Designing a nanobody against a Bacillaceae DUF2187 domain-containing protein

Target sequence: MEAIILLTNTEEPKVKIAELGDVVKFERKEMDLQGVVVKATENSVIVDLKVMPNYQSTEIENYITVVNHKKYTIVAKRKK

Starting nanobody, numbered sequentially along the chain: QVQLQESGGGLVQAGGSLRLSCAVSGSISDDLSDGWYRQAPGKQREFVASIYELDLTVYRDSVKGRFTISRDNAKNTVYLQMNSLKPEDTAVYYCNASEIRDGDGVRTENYWGQGTQVTVSS

Co-folded model of the target and the binder:
């Protein structure tokens, strides 16, 4: 079963995976949000929104969030 | 229990320099970020600088090139070197640390210091 699934999935569209320091955008509840990738995992990135303008809130702990690799686009790469 | 204590603030003339320190006590098991924020009277707290793993740093545009964030892991201390200070930099500066609480990045904890006053006179 797994081998058949792997064979059928080899032609999936390429997913661009953000790296540490990239800026990504994603949608939450019809809002466009952006943030800096601060950690990457196998399936997702952790994004810090606190570095963006207007992050203001008394509950700033909610501005670090997890976004699946399929749910964001990269808008800027880390400059080297 | 994690506690953050800022120091190094004070009164300085425009063009001068200060170095802020944030001593971290307690154990942070999965340190995600360390940062500096500031709040002037009558204004909301704003981001200044952050440092993440692999020496990634991010700065507010208005301080880029003038401020430098760094971390000394041996001393468990985060620094903010502030050069070319302007009156607009006058604020209470707070350090912040975030950690991953549940190992998978689903939950994070944020810790804040009590703040240190920086006053830049013209």
């Amino acid at each position: 079963m797994e081998a058949i699934i792997l064979l059928t999935n080899t032609e999936e569209p390429k997913v661009k995976i953000a790296e540490l320091g990239d800026v990504v955008k994603f949608e939450r509840k019809e809002m466009d949000l952006q943030g800096v990738v601060v950690k990457a995992t196998e399936n997702s990135v952790i994004v810090d929104l606190k570095v963006m303008p207007n992050y203001q809130s008394t509950e700033i702990e909610n501005y670090i969030t997890v976004v699946n690799h399929k749910k964001y686009t990269i808008v800027a790469k880390r400059k080297k | 229990q994690v506690q953050l204590q800022e120091s190094g603030g004070g009164l300085v003339q425009a063009g001068g320099s200060l170095r802020l320190s944030c001593a971290v006590s307690g154990s942070i098991s999965d340190d995600l970020s360390d940062g500096w924020y500031r709040q002037a009277p009558g204004k909301q707290r704003e981001f200044v600088a952050s440092i993440y793993e692999l020496d990634l740093t991010v700065y507010r545009d208005s301080v880029k090139g003038r401020f430098t964030i760094s971390r000394d892991n041996a001393k468990n201390t985060v620094y903010l070197q502030m050069n070319s200070l302007k009156p607009e930099d006058t604020a209470v500066y707070y350090c912040n640390a975030s950690e991953i609480r549940d190992g998978d990045g689903v939950r994070t904890e944020n810790y804040w210091g009590q703040g240190t006053q920086v006053t830049v006179s013209s």

Every structure and binding outcome here comes from a model, and nothing was measured.

Round 1. Problem: Does changing the binder's Val58 to Leu, in CDR2, damage the predicted interface? Solution: No, predicted binding benefits. Valine touches only target Val51, while leucine also reaches Val36 and Asp48. The longer side chain probably fills this largely hydrophobic patch better. This design becomes the parent, the best so far and the base for further edits.

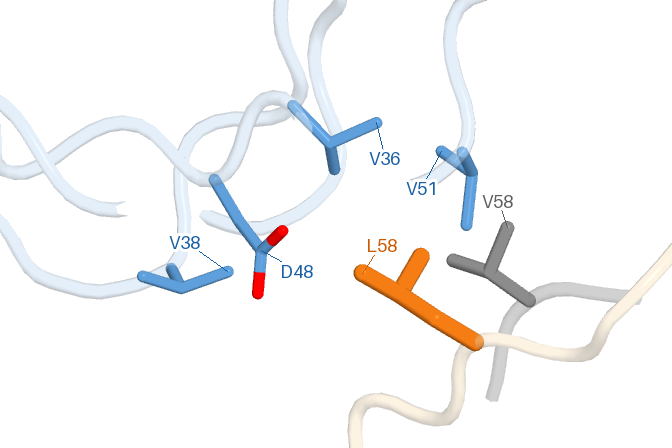
Val58 to Leu, with the old side chain gray, the new one orange, and target Val36, Val38, Asp48 and Val51 blue. Each close-up shows one of several predicted models, with close polar atoms joined by dashes; only those that persist from model to model count as bonds in the text.

Round 2. Problem: How would Leu54 to Thr and Leu58 to Phe, both in CDR2, change engagement with the target? Solution: Predicted engagement weakens sharply, and the parent stays. The model cannot place this variant reliably. Threonine may offer target Leu20 too little hydrophobic surface, or phenylalanine may fit poorly beside Val36 and Val51.

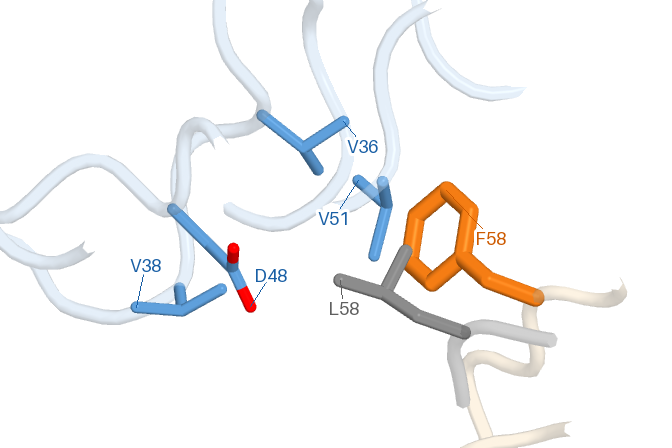
Leu58 to Phe near target Val36, Asp48 and Val51.

Round 3. Problem: Which direction does binding move with Gly103 to Glu and Asn110 to His, in CDR3? Solution: Upward, by prediction, and both edits carry forward. Asparagine only grazes target Glu61, whereas histidine hydrogen-bonds to its backbone and packs against Glu61 and Tyr63. Binder Trp112 also gains a hydrogen bond to Glu61. Position 103 has no steady contact before or after, so histidine is the more visible explanation, though its effect is not isolated.

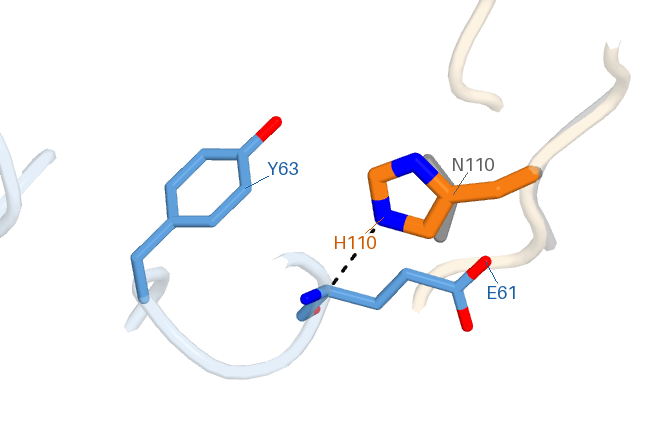
Asn110 to His near target Glu61 and Tyr63.

Round 4. Problem: What is the expected outcome of Leu32 to Met in CDR1 and Leu56 to Tyr in CDR2? Solution: Probably much diminished binding, so neither is kept. In the parent, Leu32 rests on target Lys39 and Ile64, and Leu56 on Gly21, Val38 and Arg78. The variant has no dependable placement. Tyrosine may be too bulky, but flexible methionine could also be responsible.

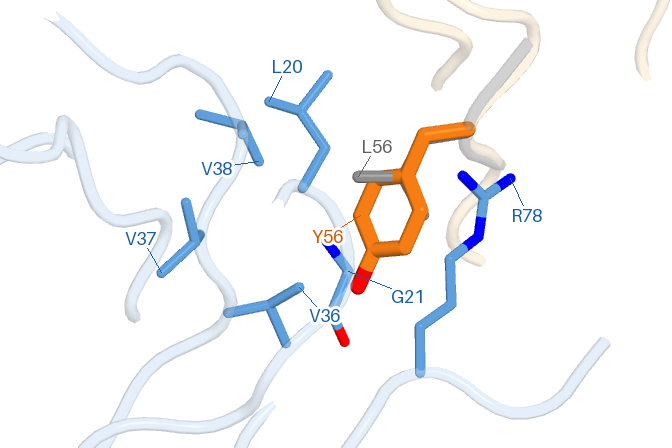
Leu56 to Tyr, overlaid on the parent's pose, near target Gly21, Val38 and Arg78.

Round 5. Problem: If we introduce Leu58 to Ile and, in CDR3, Thr108 to Pro, should the binder improve? Solution: No, expect a decline, and the parent stands. Ile58 keeps target Val36, Asp48 and Val51, and Pro108 keeps Ile64. However, binder His110 and Trp112 lose their hydrogen bonds to target Glu61, perhaps because proline constrains the loop.

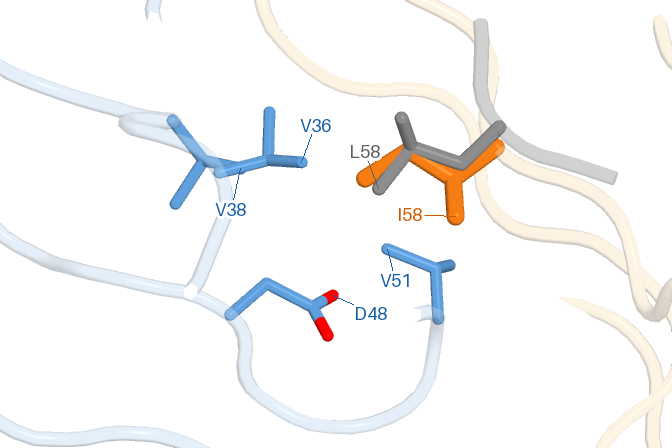
Leu58 to Ile near target Val36, Asp48 and Val51.

Round 6. Problem: Would Ser50 to Lys, in CDR2, count as affinity maturation? Solution: No, predicted affinity erodes badly, and serine stays. Serine just brushes the target's own Lys50. The new lysine forms a salt bridge with target Asp48 and touches Asn62, but binder Thr108 leaves target Ile64 and binder His110 loses its backbone bond to Glu61. Fitting in a long side chain seems to cost more than the salt bridge repays.

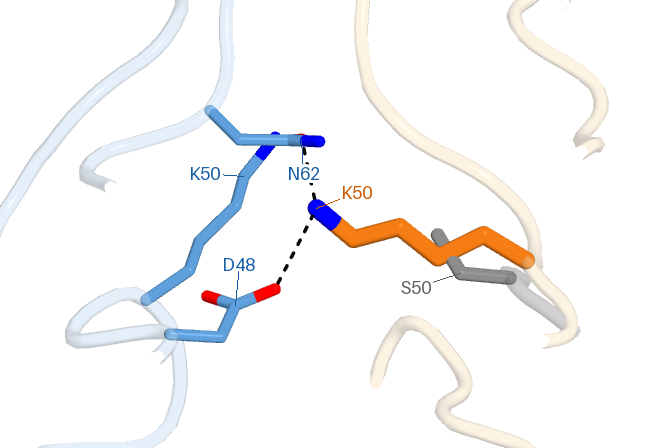
Binder Ser50 to Lys near target Asp48, Lys50 and Asn62.

Round 7. Problem: Do Leu56 to Val and, in CDR3, Asp104 to Ala damage the interface? Solution: Yes, predicted binding suffers heavily, and both are dropped. Valine keeps target Gly21 and Arg78 but trades Val38 for Leu20, possibly for lack of reach. Position 104 has no steady contact either way, yet binder His110 and Trp112 let go of target Glu61.

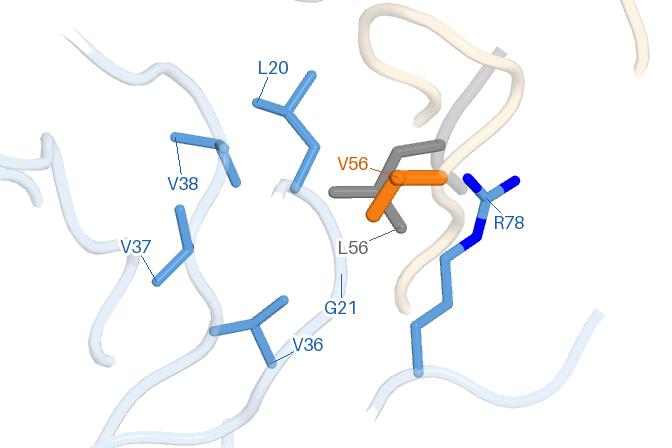
Leu56 to Val near target Leu20, Gly21, Val38 and Arg78.

Round 8. Problem: How would Leu58 to Phe and, in CDR3, Ile100 to Val change engagement? Solution: Modelled engagement becomes far weaker, so the parent remains. Phenylalanine retains target Val36 and Val51 but loses Asp48. Position 100 gives up target Lys39 and only skims Ile46. Either a rigid ring or a shortened side chain could spoil the fit.

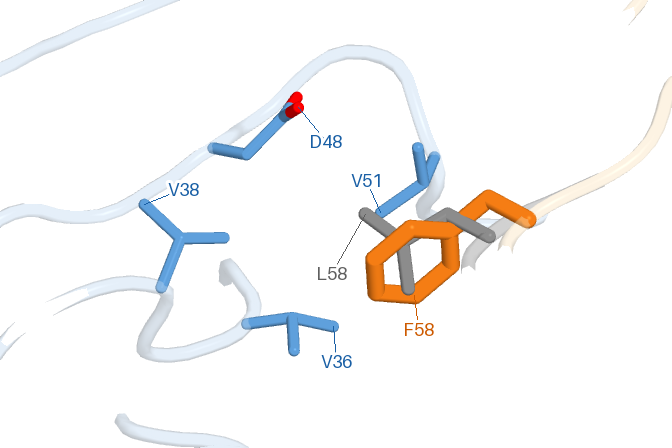
Leu58 to Phe near target Val36, Val38, Asp48 and Val51.

Round 9. Problem: Which way does binding move with Ser50 to Tyr and, in CDR3, Gly105 to Asp? Solution: Steeply downward in the prediction, and neither is kept. Tyrosine packs against target Lys50, while position 105 still finds no steady partner. Both hydrogen bonds to target Glu61 vanish. Together with round 6, this suggests little room at binder position 50, although the aspartate may contribute.

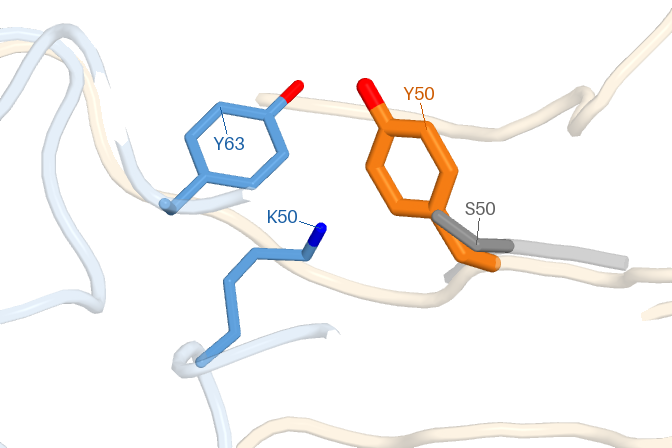
Binder Ser50 to Tyr near target Lys50 and Tyr63.

Round 10. Problem: What is the expected outcome of Tyr52 to His and Leu54 to Trp, in CDR2? Solution: Probably a large loss of binding, leaving the parent in place. Tyrosine packs on target Val38 and Asp48 and hydrogen-bonds to Asp48, while the shorter histidine keeps only Val38. Tryptophan gives up leucine's contact with target Leu20 and merely grazes Arg78. Both losses plausibly matter.

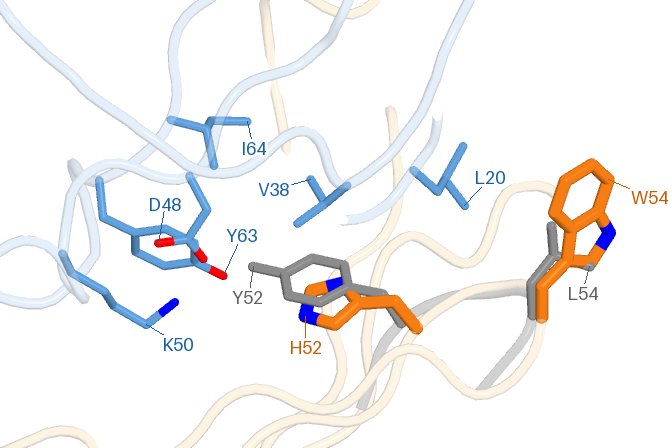
Tyr52 to His and Leu54 to Trp near target Leu20, Val38 and Asp48.

Round 11. Problem: Should we expect improvement from Leu58 to Ile and His110 to Phe? Solution: No, predicted binding declines, and both are set aside. Isoleucine again keeps leucine's partners. Phenylalanine packs on target Glu61 and Tyr63, but its ring cannot make histidine's hydrogen bond. That loss or isoleucine's different branching may explain the result.

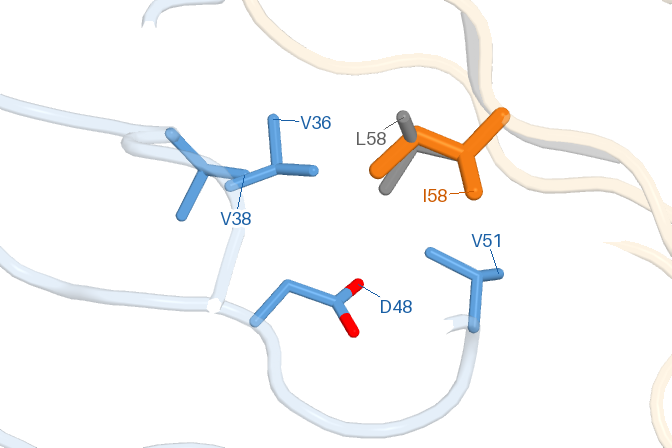
Leu58 to Ile near target Val36, Asp48 and Val51.

Round 12. Problem: Would Gly105 to Tyr and His110 to Ile mature affinity? Solution: No, computed affinity slips, and the parent holds. Neither new side chain contacts the target steadily, so histidine's hold on target Glu61 and Tyr63 goes unreplaced. Binder Trp112 loses its bond to Glu61 too. Isoleucine, with neither a ring nor a polar group, seems poorly suited here.

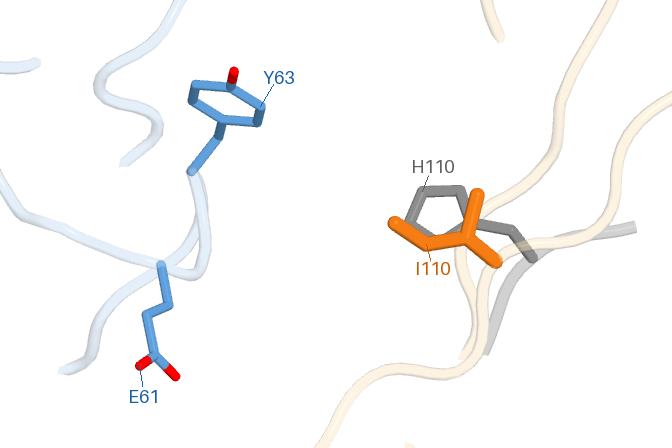
His110 to Ile near target Glu61 and Tyr63.

Round 13. Problem: Do Glu53 to Leu, in CDR2, and Gly105 to Phe harm the interface? Solution: Yes, binding likely suffers in the model, and both are discarded. Glutamate packs on target Leu20 and forms a salt bridge with Lys39, whereas uncharged leucine only brushes Leu20. Phe105 finds no steady partner. Binder Glu103 now pairs with target Lys39, apparently without making up the loss.

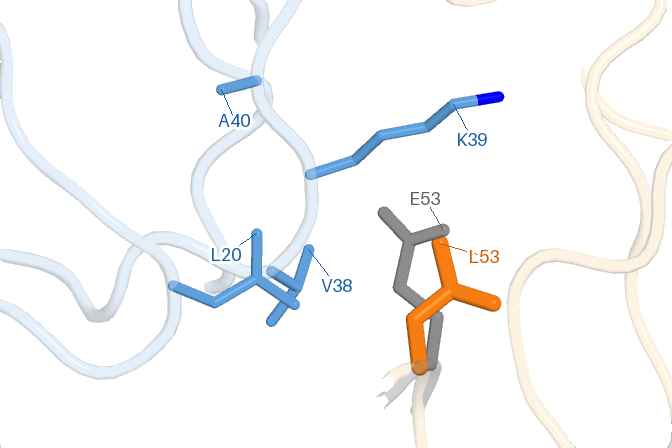
Glu53 to Leu near target Leu20, Val38 and Lys39.

Round 14. Problem: How would His110 to Asp alone change engagement? Solution: Predicted engagement weakens, so histidine stays. Aspartate loses target Glu61 and scarcely reaches Tyr63, and binder Trp112 also loses its bond to Glu61. A short, negatively charged side chain is probably a poor neighbor for that glutamate.

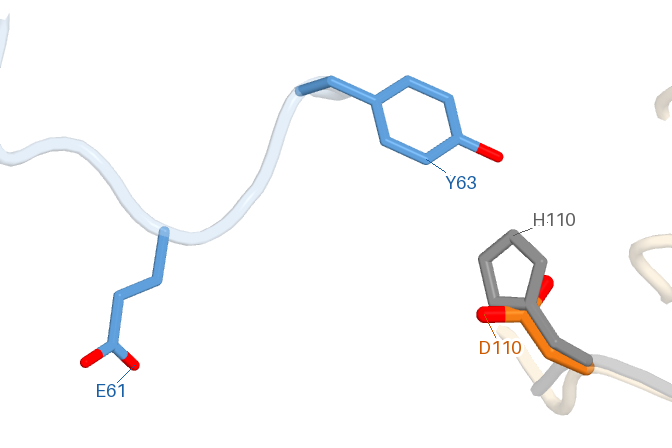
His110 to Asp near target Glu61 and Tyr63.

Round 15. Problem: Which direction does binding move with Tyr59 to Ser, in CDR2? Solution: Downward, by prediction, and tyrosine stays. Both residues only graze target Val51, so direct contact does not explain the drop. Binder Tyr52 stops packing on target Asp48 and binder Glu53 leaves Leu20, hinting that Tyr59 supports the shape of CDR2.

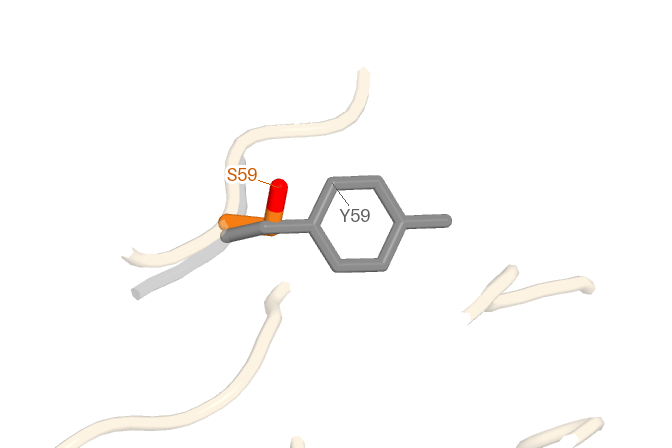
Tyr59 to Ser, with no target residue close enough to be drawn.

Round 16. Problem: What is the expected outcome of Tyr52 to Asn and Leu58 to Phe? Solution: Probably far poorer binding, and the parent is retained. The model finds no reliable arrangement for the complex. Both edits alter residues that meet target Asp48, and asparagine lacks tyrosine's reach and ring. Phe58 again accompanies a large predicted loss, though it is never tested alone.

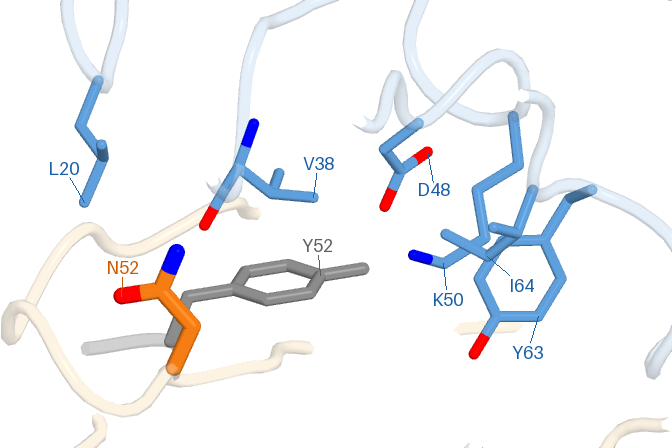
Tyr52 to Asn, overlaid on the parent's pose, near target Val38 and Asp48.

Round 17. Problem: If we introduce Ser98 to Ile and His110 to Asn, in CDR3, should the binder improve? Solution: No, expect no meaningful change, so the parent stays. Asparagine packs on target Glu61 but loses the backbone bond and Tyr63. Isoleucine packs on Tyr63, where serine had no steady contact, and binder Tyr37 gains a hydrogen bond to it. These changes may cancel out.

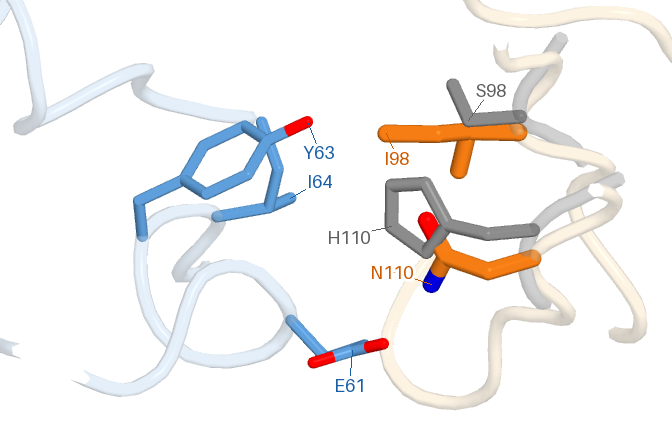
His110 to Asn and Ser98 to Ile near target Glu61, Tyr63 and Ile64.

Round 18. Problem: Would Gly105 to Thr and Val106 to Gly, in CDR3, mature affinity? Solution: Yes, predicted affinity improves, and both carry forward. Valine's packing on target Val66 gives way to light touches, by Thr105 on Val66 and Gly106 on Ile64 and Val66. Meanwhile, binder Ile100 moves from target Lys39 to Ile46, binder Glu103 forms a salt bridge with Lys39, and the backbone of binder Leu54 hydrogen-bonds to Arg78. Moving the flexible glycine may let the loop settle differently, but neither edit is isolated.

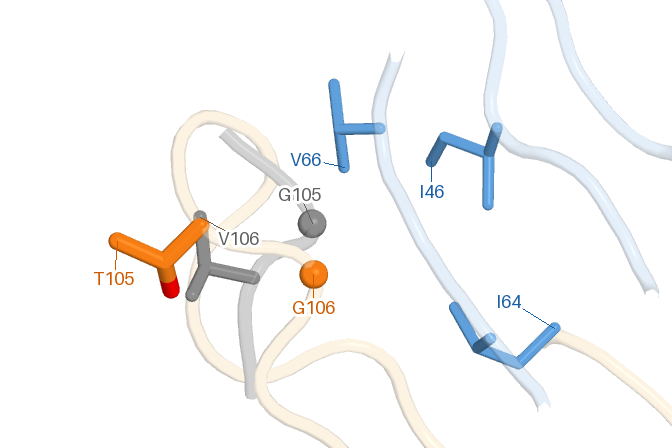
Val106 to Gly and Gly105 to Thr near target Ile46, Ile64 and Val66.

The round 18 design is the best overall, with a confidently modelled interface and far better predicted binding than the start. It carries Val58 to Leu, Gly103 to Glu, Gly105 to Thr, Val106 to Gly and Asn110 to His.

Final sequence: QVQLQESGGGLVQAGGSLRLSCAVSGSISDDLSDGWYRQAPGKQREFVASIYELDLTLYRDSVKGRFTISRDNAKNTVYLQMNSLKPEDTAVYYCNASEIRDEDTGRTEHYWGQGTQVTVSS

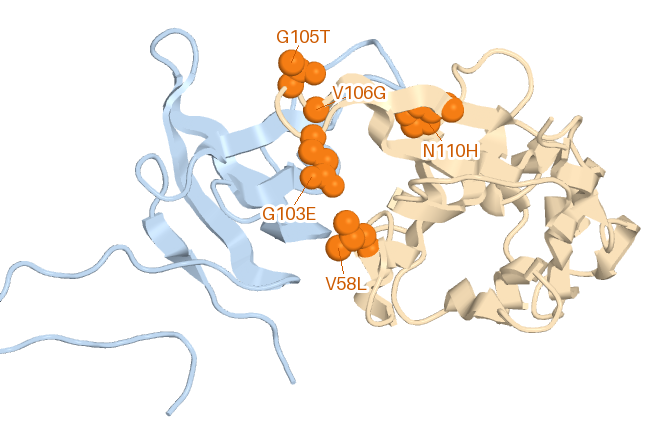
The final complex, with the target pale blue, the binder pale orange, and side chains that differ from the start as orange spheres.

What does this target want? The predictions favor medium-sized hydrophobic side chains in CDR2: Leu54 against target Leu20, Leu56 against Gly21, Val38 and Arg78, and Leu58 against Val36, Asp48 and Val51. Beside them, they favor binder Tyr52 hydrogen-bonding to target Asp48, a small Ser50, and keeping Glu53 and Tyr59.

In CDR3, the favored design sets Ile100 on target Ile46, Thr108 on Ile64, and the acidic Glu103 against Lys39, with Thr105 and Gly106 in the loop. Binder His110 offers both a ring for target Tyr63 and a hydrogen bond to Glu61, which binder Trp112 also holds.

The predictions argue against bulk at binder position 50, an acid at 110 and serine at 59. With less certainty, since those edits came in pairs, they disfavor aromatic rings at 54, 56 and 58 and shorter side chains at 52, 54 and 56.